Biochemist: The target is a glutaredoxin from Pasteurellaceae: MLVEIYGCLSCLYCVRAKQLAEKMAIELADFEFKFIDMIAEGISKQDLAVRVGKAVDTVPQIFLDDQAVGGCTEFQQLVKQKFDIEL

Our starting minibinder is: SSMSEELQELIDELEETLEEEDPSTYKEVEKIFENFHNKVFKVIDNYPEEVKKEPEPDDFKIYFSKDQLERFERLERRAIERAREKEAQQ

This is the structural model for those sequences.
């Protein structure tokens, strides 16, 4: 299972999502995550919109096994509901 | 103190830390920013009335002024660019 988090270090909820993924990596077997820093990688919101299939206005943008989850709020809800994990 | 004053002090501290440590890798920059975020969350937790109506905001906009956000973005960009230059000069 792979979680990908697109965001930046100036984004509070990008870091929050990363912290939740780090906790998941401790508690779940066969779990990995990547934090993709859009500033460091030169990725724009327009670039990301191609993968999402619609306009991207906010970060973070989170994927679980290549499926768009949404932002930090949606990710926290999904993780709590599916795995009973929360910060 | 107020939440706004404490958050301003944290941004000042972040800038000082970046200047003093002058990190040479993205991982070092990331660690400095993560420590900063942990402090920001602690400050926010001390002002529950300002947070409870929007407990999970999607952006810093709720807590920081426009000027503070612009400063923060510049600090981030400069730190990442400088670290990338140092990595490339190996």
């Amino acid at each position: 299972m792979l979680v990908e988090i697109y965001g930046c270090l100036s984004c509070l909820y990008c870091v929050r999502a990363k912290q939740l993924a780090e906790k998941m990596a401790i508690e779940l077997a066969d779990f990995e995550f990547k934090f993709i820093d859009m500033i460091a990688e030169g990725i724009s919101k327009q670039d990301l919109a191609v993968r999402v299939g619609k306009a991207v206005d906010t970060v973070p943008q989170i994927f679980l096994d290549d499926q768009a989850v949404g932002g930090c709020t949606e990710f926290q809800q999904l993780v709590k509901q599916k795995f009973d994990i929360e910060l | 103190s107020s939440m706004s004053e404490e958050l301003q002090e944290l941004i000042d501290e972040l800038e000082e830390t970046l200047e003093e440590e002058d990190p040479s890798t993205y991982k070092e920059v990331e660690k400095i920013f993560e420590n900063f975020h942990n402090k920001v969350f602690k400050v926010i937790d001390n002002y529950p009335e300002e947070v409870k109506k929007e407990p999970e905001p999607d952006d810093f906009k709720i807590y920081f002024s426009k000027d503070q956000l612009e400063r923060f973005e510049r600090l981030e960009r400069r730190a990442i660019e400088r670290a990338r230059e140092k990595e490339a000069q190996q």

Structural biologist: The structures and the changes in binding are all computed predictions, not measurements.

Biochemist: The binder's loop residue P57 just grazes target Y13. Does P57E push affinity up or down?

Structural biologist: Neither direction, the prediction suggests, so proline stays. The glutamate finds no steady partner, which may be why it matters so little.

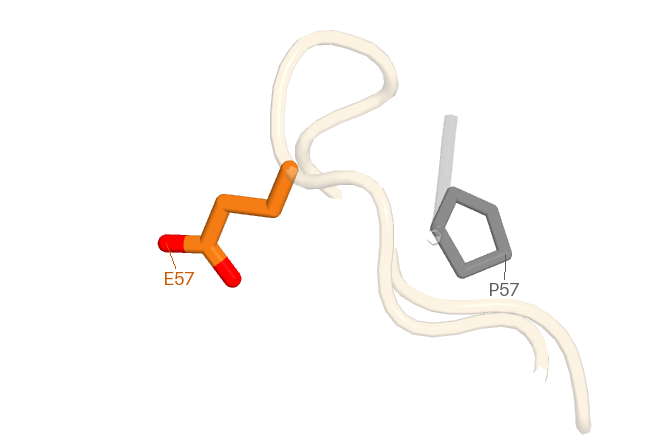
P57E, with the old binder laid onto the new pose, the old side chain gray and the new orange; target residues, blue in close-ups, are too distant to appear here. Throughout, dashed lines are the polar contacts of just the one model drawn; the description keeps to bonds found in a majority of the models.

Biochemist: F60, in the same loop, rests against target S10, C11 and L12. Is the F60M variant a stronger binder?

Structural biologist: Yes, it's predicted to be stronger and becomes the best design so far. Methionine keeps C11 and L12 but leaves S10, while binder R77 picks up target I39. A flexible side chain may settle here more easily than a rigid ring.

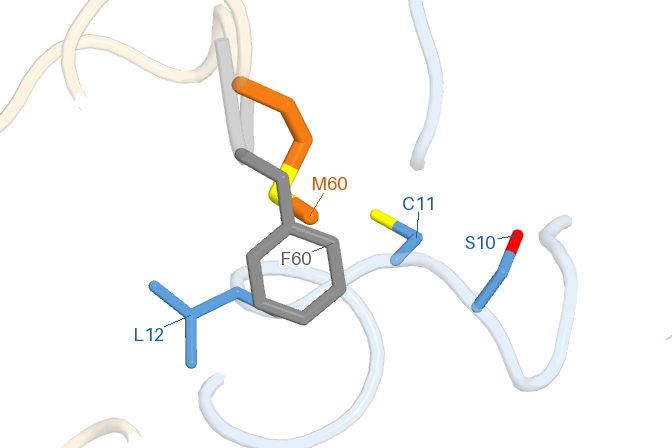
F60M beside target S10, C11 and L12.

Biochemist: The binder's I62, also in that loop, has no steady target contact. Is I62K a gain-of-affinity mutation?

Structural biologist: No, predicted affinity is about unchanged, and isoleucine stays. Lysine only brushes target Y13, probably too lightly to matter.

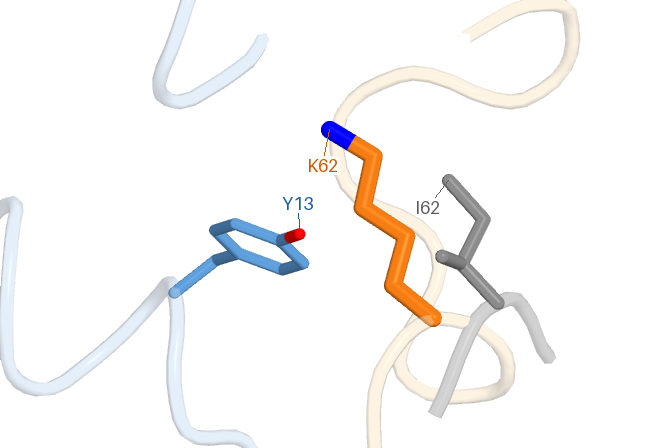
I62K near target Y13.

Biochemist: On binder helix 3, E76 lies against target C8, L9, S10 and I39, hydrogen-bonding to S10 and the backbone of L9 and S10. Does E76Q help, hurt or do nothing?

Structural biologist: It hurts predicted binding. Glutamine keeps the hydrogen bonds and removes a negative charge near target D37, but loses the packing with C8 and L9. That snug fit, and perhaps the stronger hydrogen bonds of a charged acceptor, seem to outweigh any repulsion.

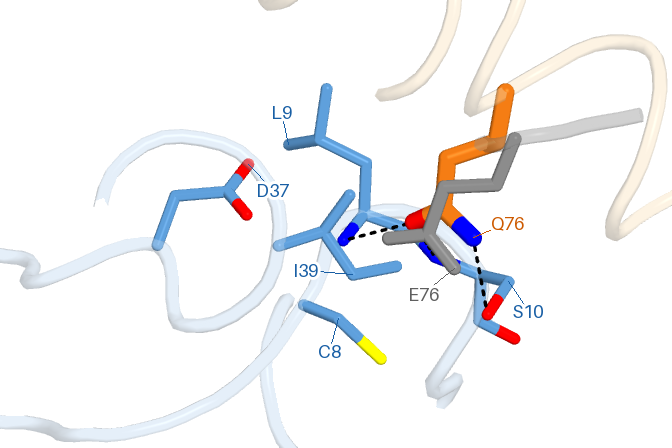
E76Q among target C8, L9, S10, D37 and I39.

Biochemist: F72, on the same helix, leans on target S10. Say we put in F72S. Gain, loss or no real change?

Structural biologist: No real change in computed binding, so it isn't adopted. Serine hardly reaches S10, suggesting the ring's contact is dispensable.

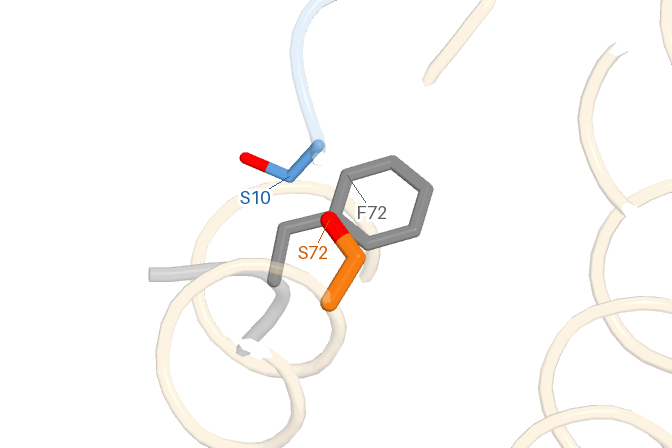
F72S next to target S10.

Biochemist: Starting again from F72 against target S10, how does F72M affect the bound state?

Structural biologist: The modelled bound state is stabilised, and F72M joins F60M in the best design so far. Methionine only skims S10, but binder M60 now also meets target Y13. The benefit may be indirect, since the direct contact doesn't explain why methionine helps and serine doesn't.

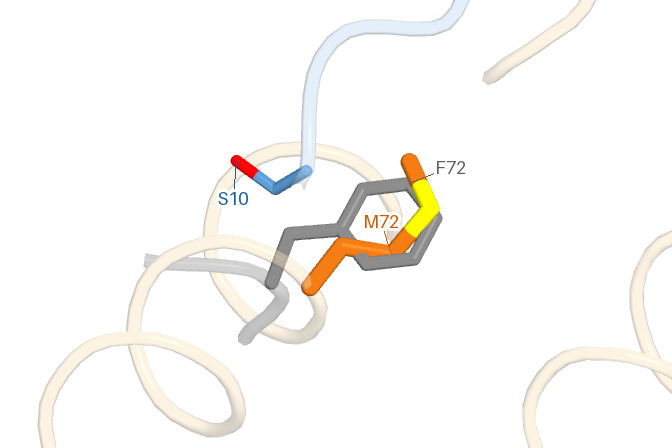
F72M next to target S10.

Biochemist: On binder helix 2, F41 sits against target L12 and R16. Which way does F41E move affinity?

Structural biologist: Up, by prediction, so we carry it forward too. Glutamate still contacts L12 and forms a salt bridge with R16. An opposite charge probably suits that arginine better than a ring does.

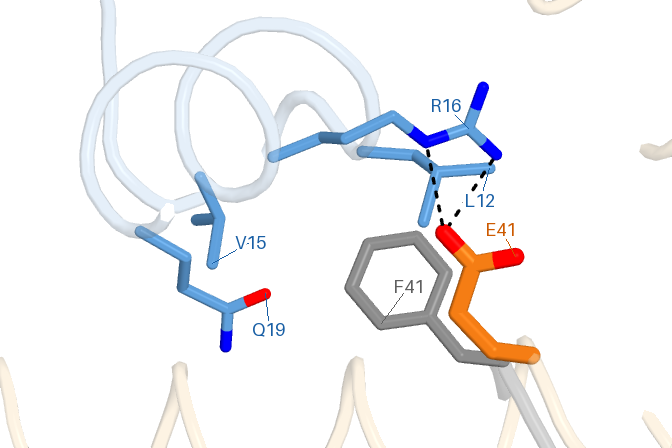
F41E facing target L12, V15, R16 and Q19.

Biochemist: E73, on binder helix 3, makes only glancing contact with target S10 and I39. Does the E73K variant bind more strongly?

Structural biologist: No, it's predicted to be weaker than the best design so far. Lysine touches the same residues just as lightly, while contacts shift elsewhere. Binder N38 trades target Q19 for R16, binder D58 leaves target Y13 and its backbone bond with C72 for T58, and binder D59 pairs with target K45. No local contact explains the loss.

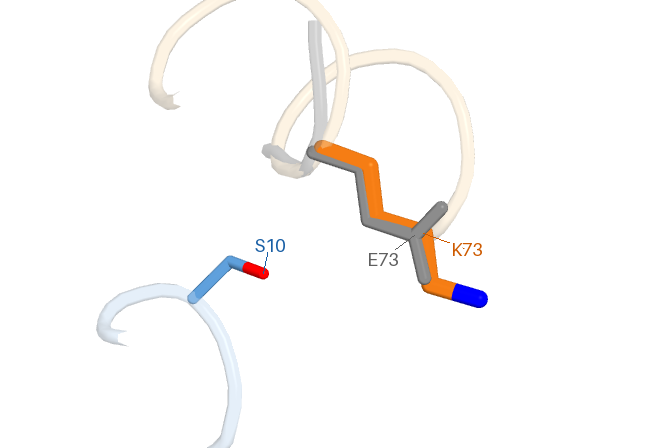
E73K near target S10.

Biochemist: E30, on binder helix 2, touches target L9 and K18 and forms a salt bridge with the lysine. Is E30F a gain in affinity?

Structural biologist: No, it reduces predicted affinity. The ring covers target L9, V15 and K18, but K18 loses its salt bridges to both this position and binder E34. The added nonpolar contact apparently can't replace that charge pairing.

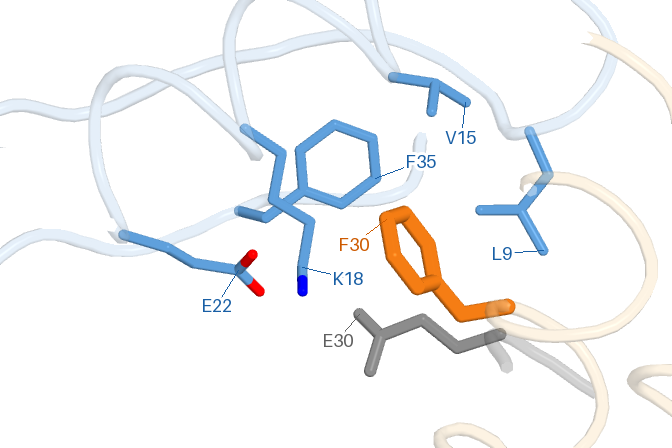
E30F with target L9, V15, K18, E22 and F35.

Biochemist: Its neighbour V29 just brushes target L9. How do you rate V29K: helpful, harmful or neutral?

Structural biologist: Harmful to computed binding, even though lysine presses against L9 and gains a salt bridge with target D37. Binder R84 loses its packing with target A40. Possibly, holding a charge beside the greasy L9 costs more than the bridge returns.

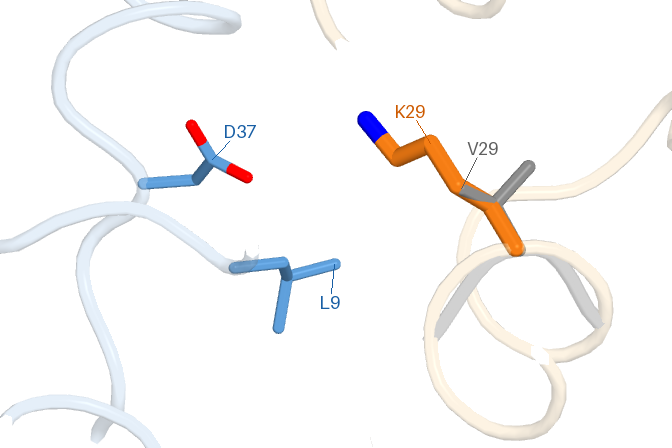
V29K beside target L9 and D37.

Biochemist: Further along that helix, I44 scarcely touches target L12. Suppose we introduce I44K. Gain, loss or little change?

Structural biologist: A large predicted loss. Lysine still grazes L12, but binder Y63 comes away from that leucine, and the hydrogen bonds from binder N38 and D59 to target Q19 and Y13 disappear. I suspect isoleucine supports the packing that positions helix 2 and the loop.

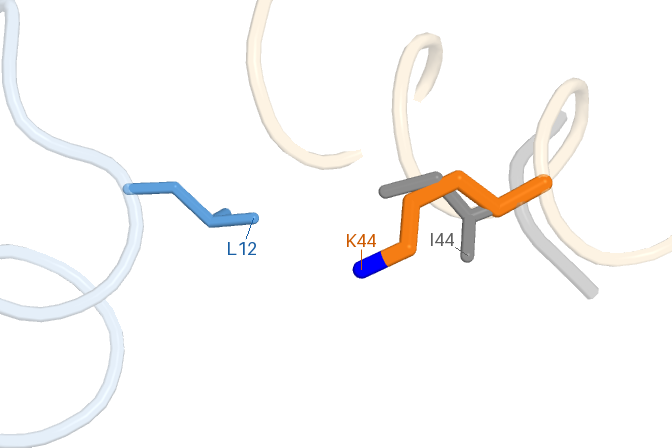
I44K near target L12.

Biochemist: Back in the binder's loop, M60 nestles against target C11, L12 and Y13. What does M60L do to the bound state?

Structural biologist: It's predicted to destabilise it. Leucine touches the same residues, but binder D59 loses its backbone hydrogen bond to Y13. Since methionine also beats phenylalanine, this spot seems to prefer a slender, unbranched chain.

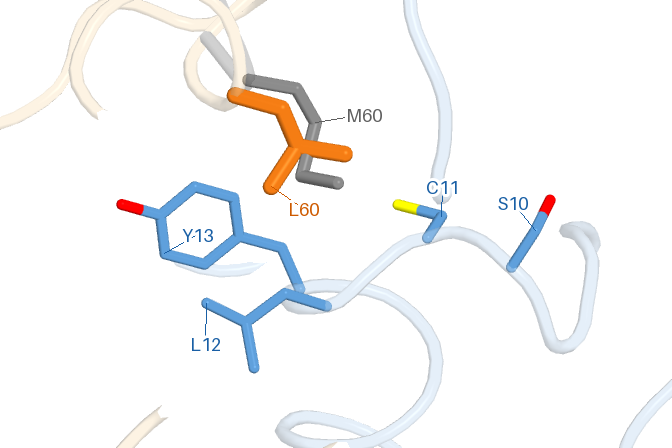
M60L against target S10, C11, L12 and Y13.

Biochemist: I80, on binder helix 3, contacts target I39 and A40. Would you expect I80F to raise or lower affinity?

Structural biologist: Lower it, according to the prediction. Phenylalanine keeps A40 but loses I39, and binder R84 no longer rests against A40. The ring is probably the wrong shape for this patch.

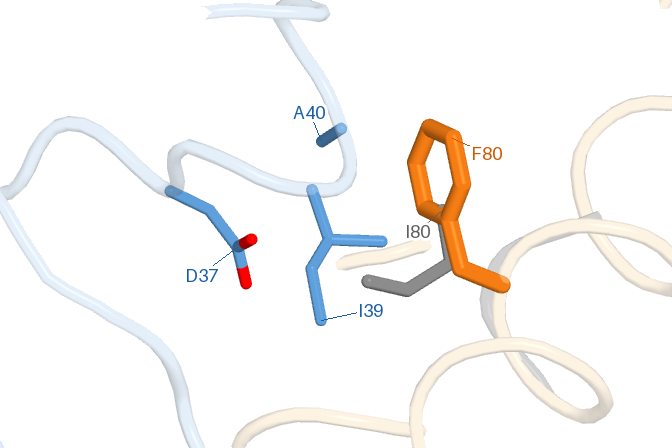
I80F with target D37, I39 and A40.

Biochemist: Y26, on binder helix 2, lies across target L9, D37 and A40 and hydrogen-bonds to D37. Is Y26S a tighter binder?

Structural biologist: No, it's modelled as weaker. Serine makes no steady contact, and there are shifts along the helix, including loss of the salt bridge between binder E34 and target K18. A hydroxyl seems of little use here without the ring's reach and surface.

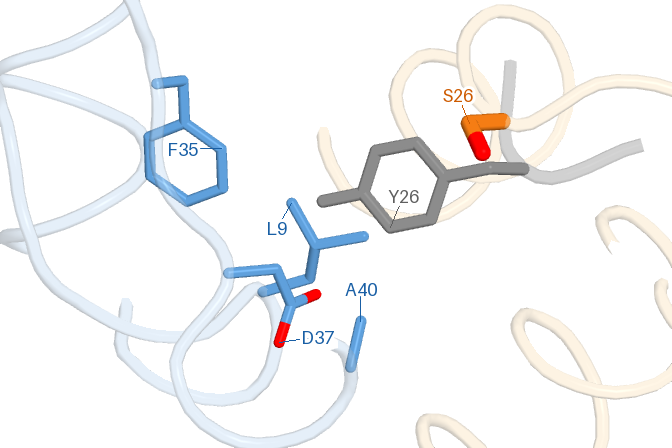
Y26S with target L9, F35, D37 and A40.

Biochemist: In the best design so far, the loop's P57 lightly touches target T73. Does P57H improve affinity?

Structural biologist: No, computed affinity is about the same, so proline remains. Histidine merely skims target T73 and E74. As with glutamate, the position looks too peripheral to contribute.

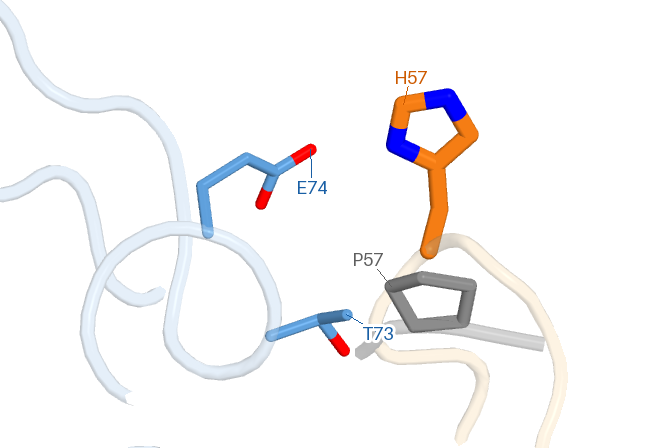
P57H near target T73 and E74.

Biochemist: Return to binder I44 and its faint contact with target L12. How would you characterise the effect of I44L on the bound state?

Structural biologist: The predicted complex is destabilised, though less than with lysine. Leucine has no steady target contact, the same hydrogen bonds from binder N38 and D59 vanish, and binder D58 leaves target Y13. Isoleucine's shape appears to matter as well as its nonpolar character.

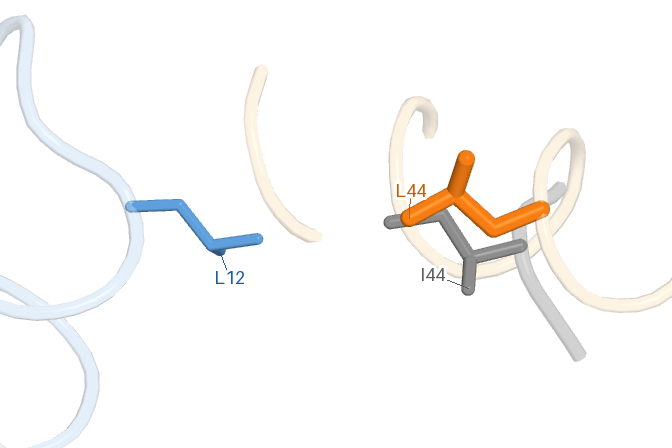
I44L near target L12.

Biochemist: Which design is best overall?

Structural biologist: The F41E/F60M/F72M variant, predicted to bind far better than the start: SSMSEELQELIDELEETLEEEDPSTYKEVEKIFENFHNKVEKVIDNYPEEVKKEPEPDDMKIYFSKDQLERMERLERRAIERAREKEAQQ

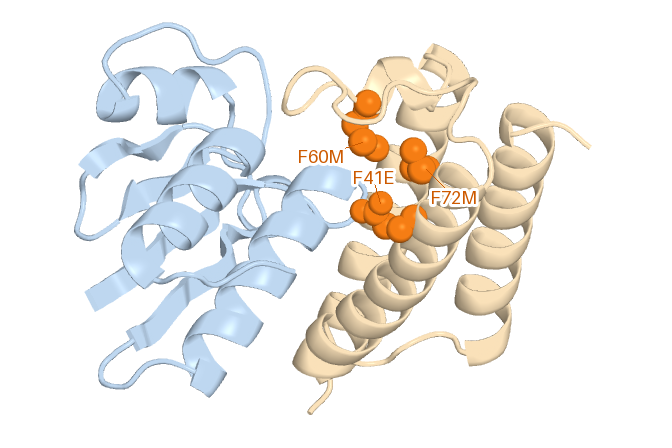
The final complex, with the target pale blue, the binder pale orange and the side chains of F41E/F60M/F72M as orange spheres.

Biochemist: So what does this target want from a binder?

Structural biologist: The predictions favour close packing around the target's stretch from C8 to Y13, bordered by complementary charges. On binder helix 2, that means tyrosine at 26 to reach target L9 and D37, and glutamates at 30 and 41 for target K18 and R16. The loop does best with a flexible methionine at 60. Helix 3 prefers methionine at 72, glutamate at 76 against the target's L9 and S10 backbone, and isoleucine at 80 on target I39 and A40. Binder F33, E34, H37, N38, D58, D59, Y63, R77 and R84 also make contacts, though no variant tests them directly.

They also favour keeping binder V29, I44 and E73, however little these touch the target. Lysine is unfavourable at all three, especially 44, where even leucine falls short. Avoid phenylalanine at 30 or 80, shortening Y26, neutralising E76 or branching the chain at 60, and expect little from mutations like those at 57 and 62.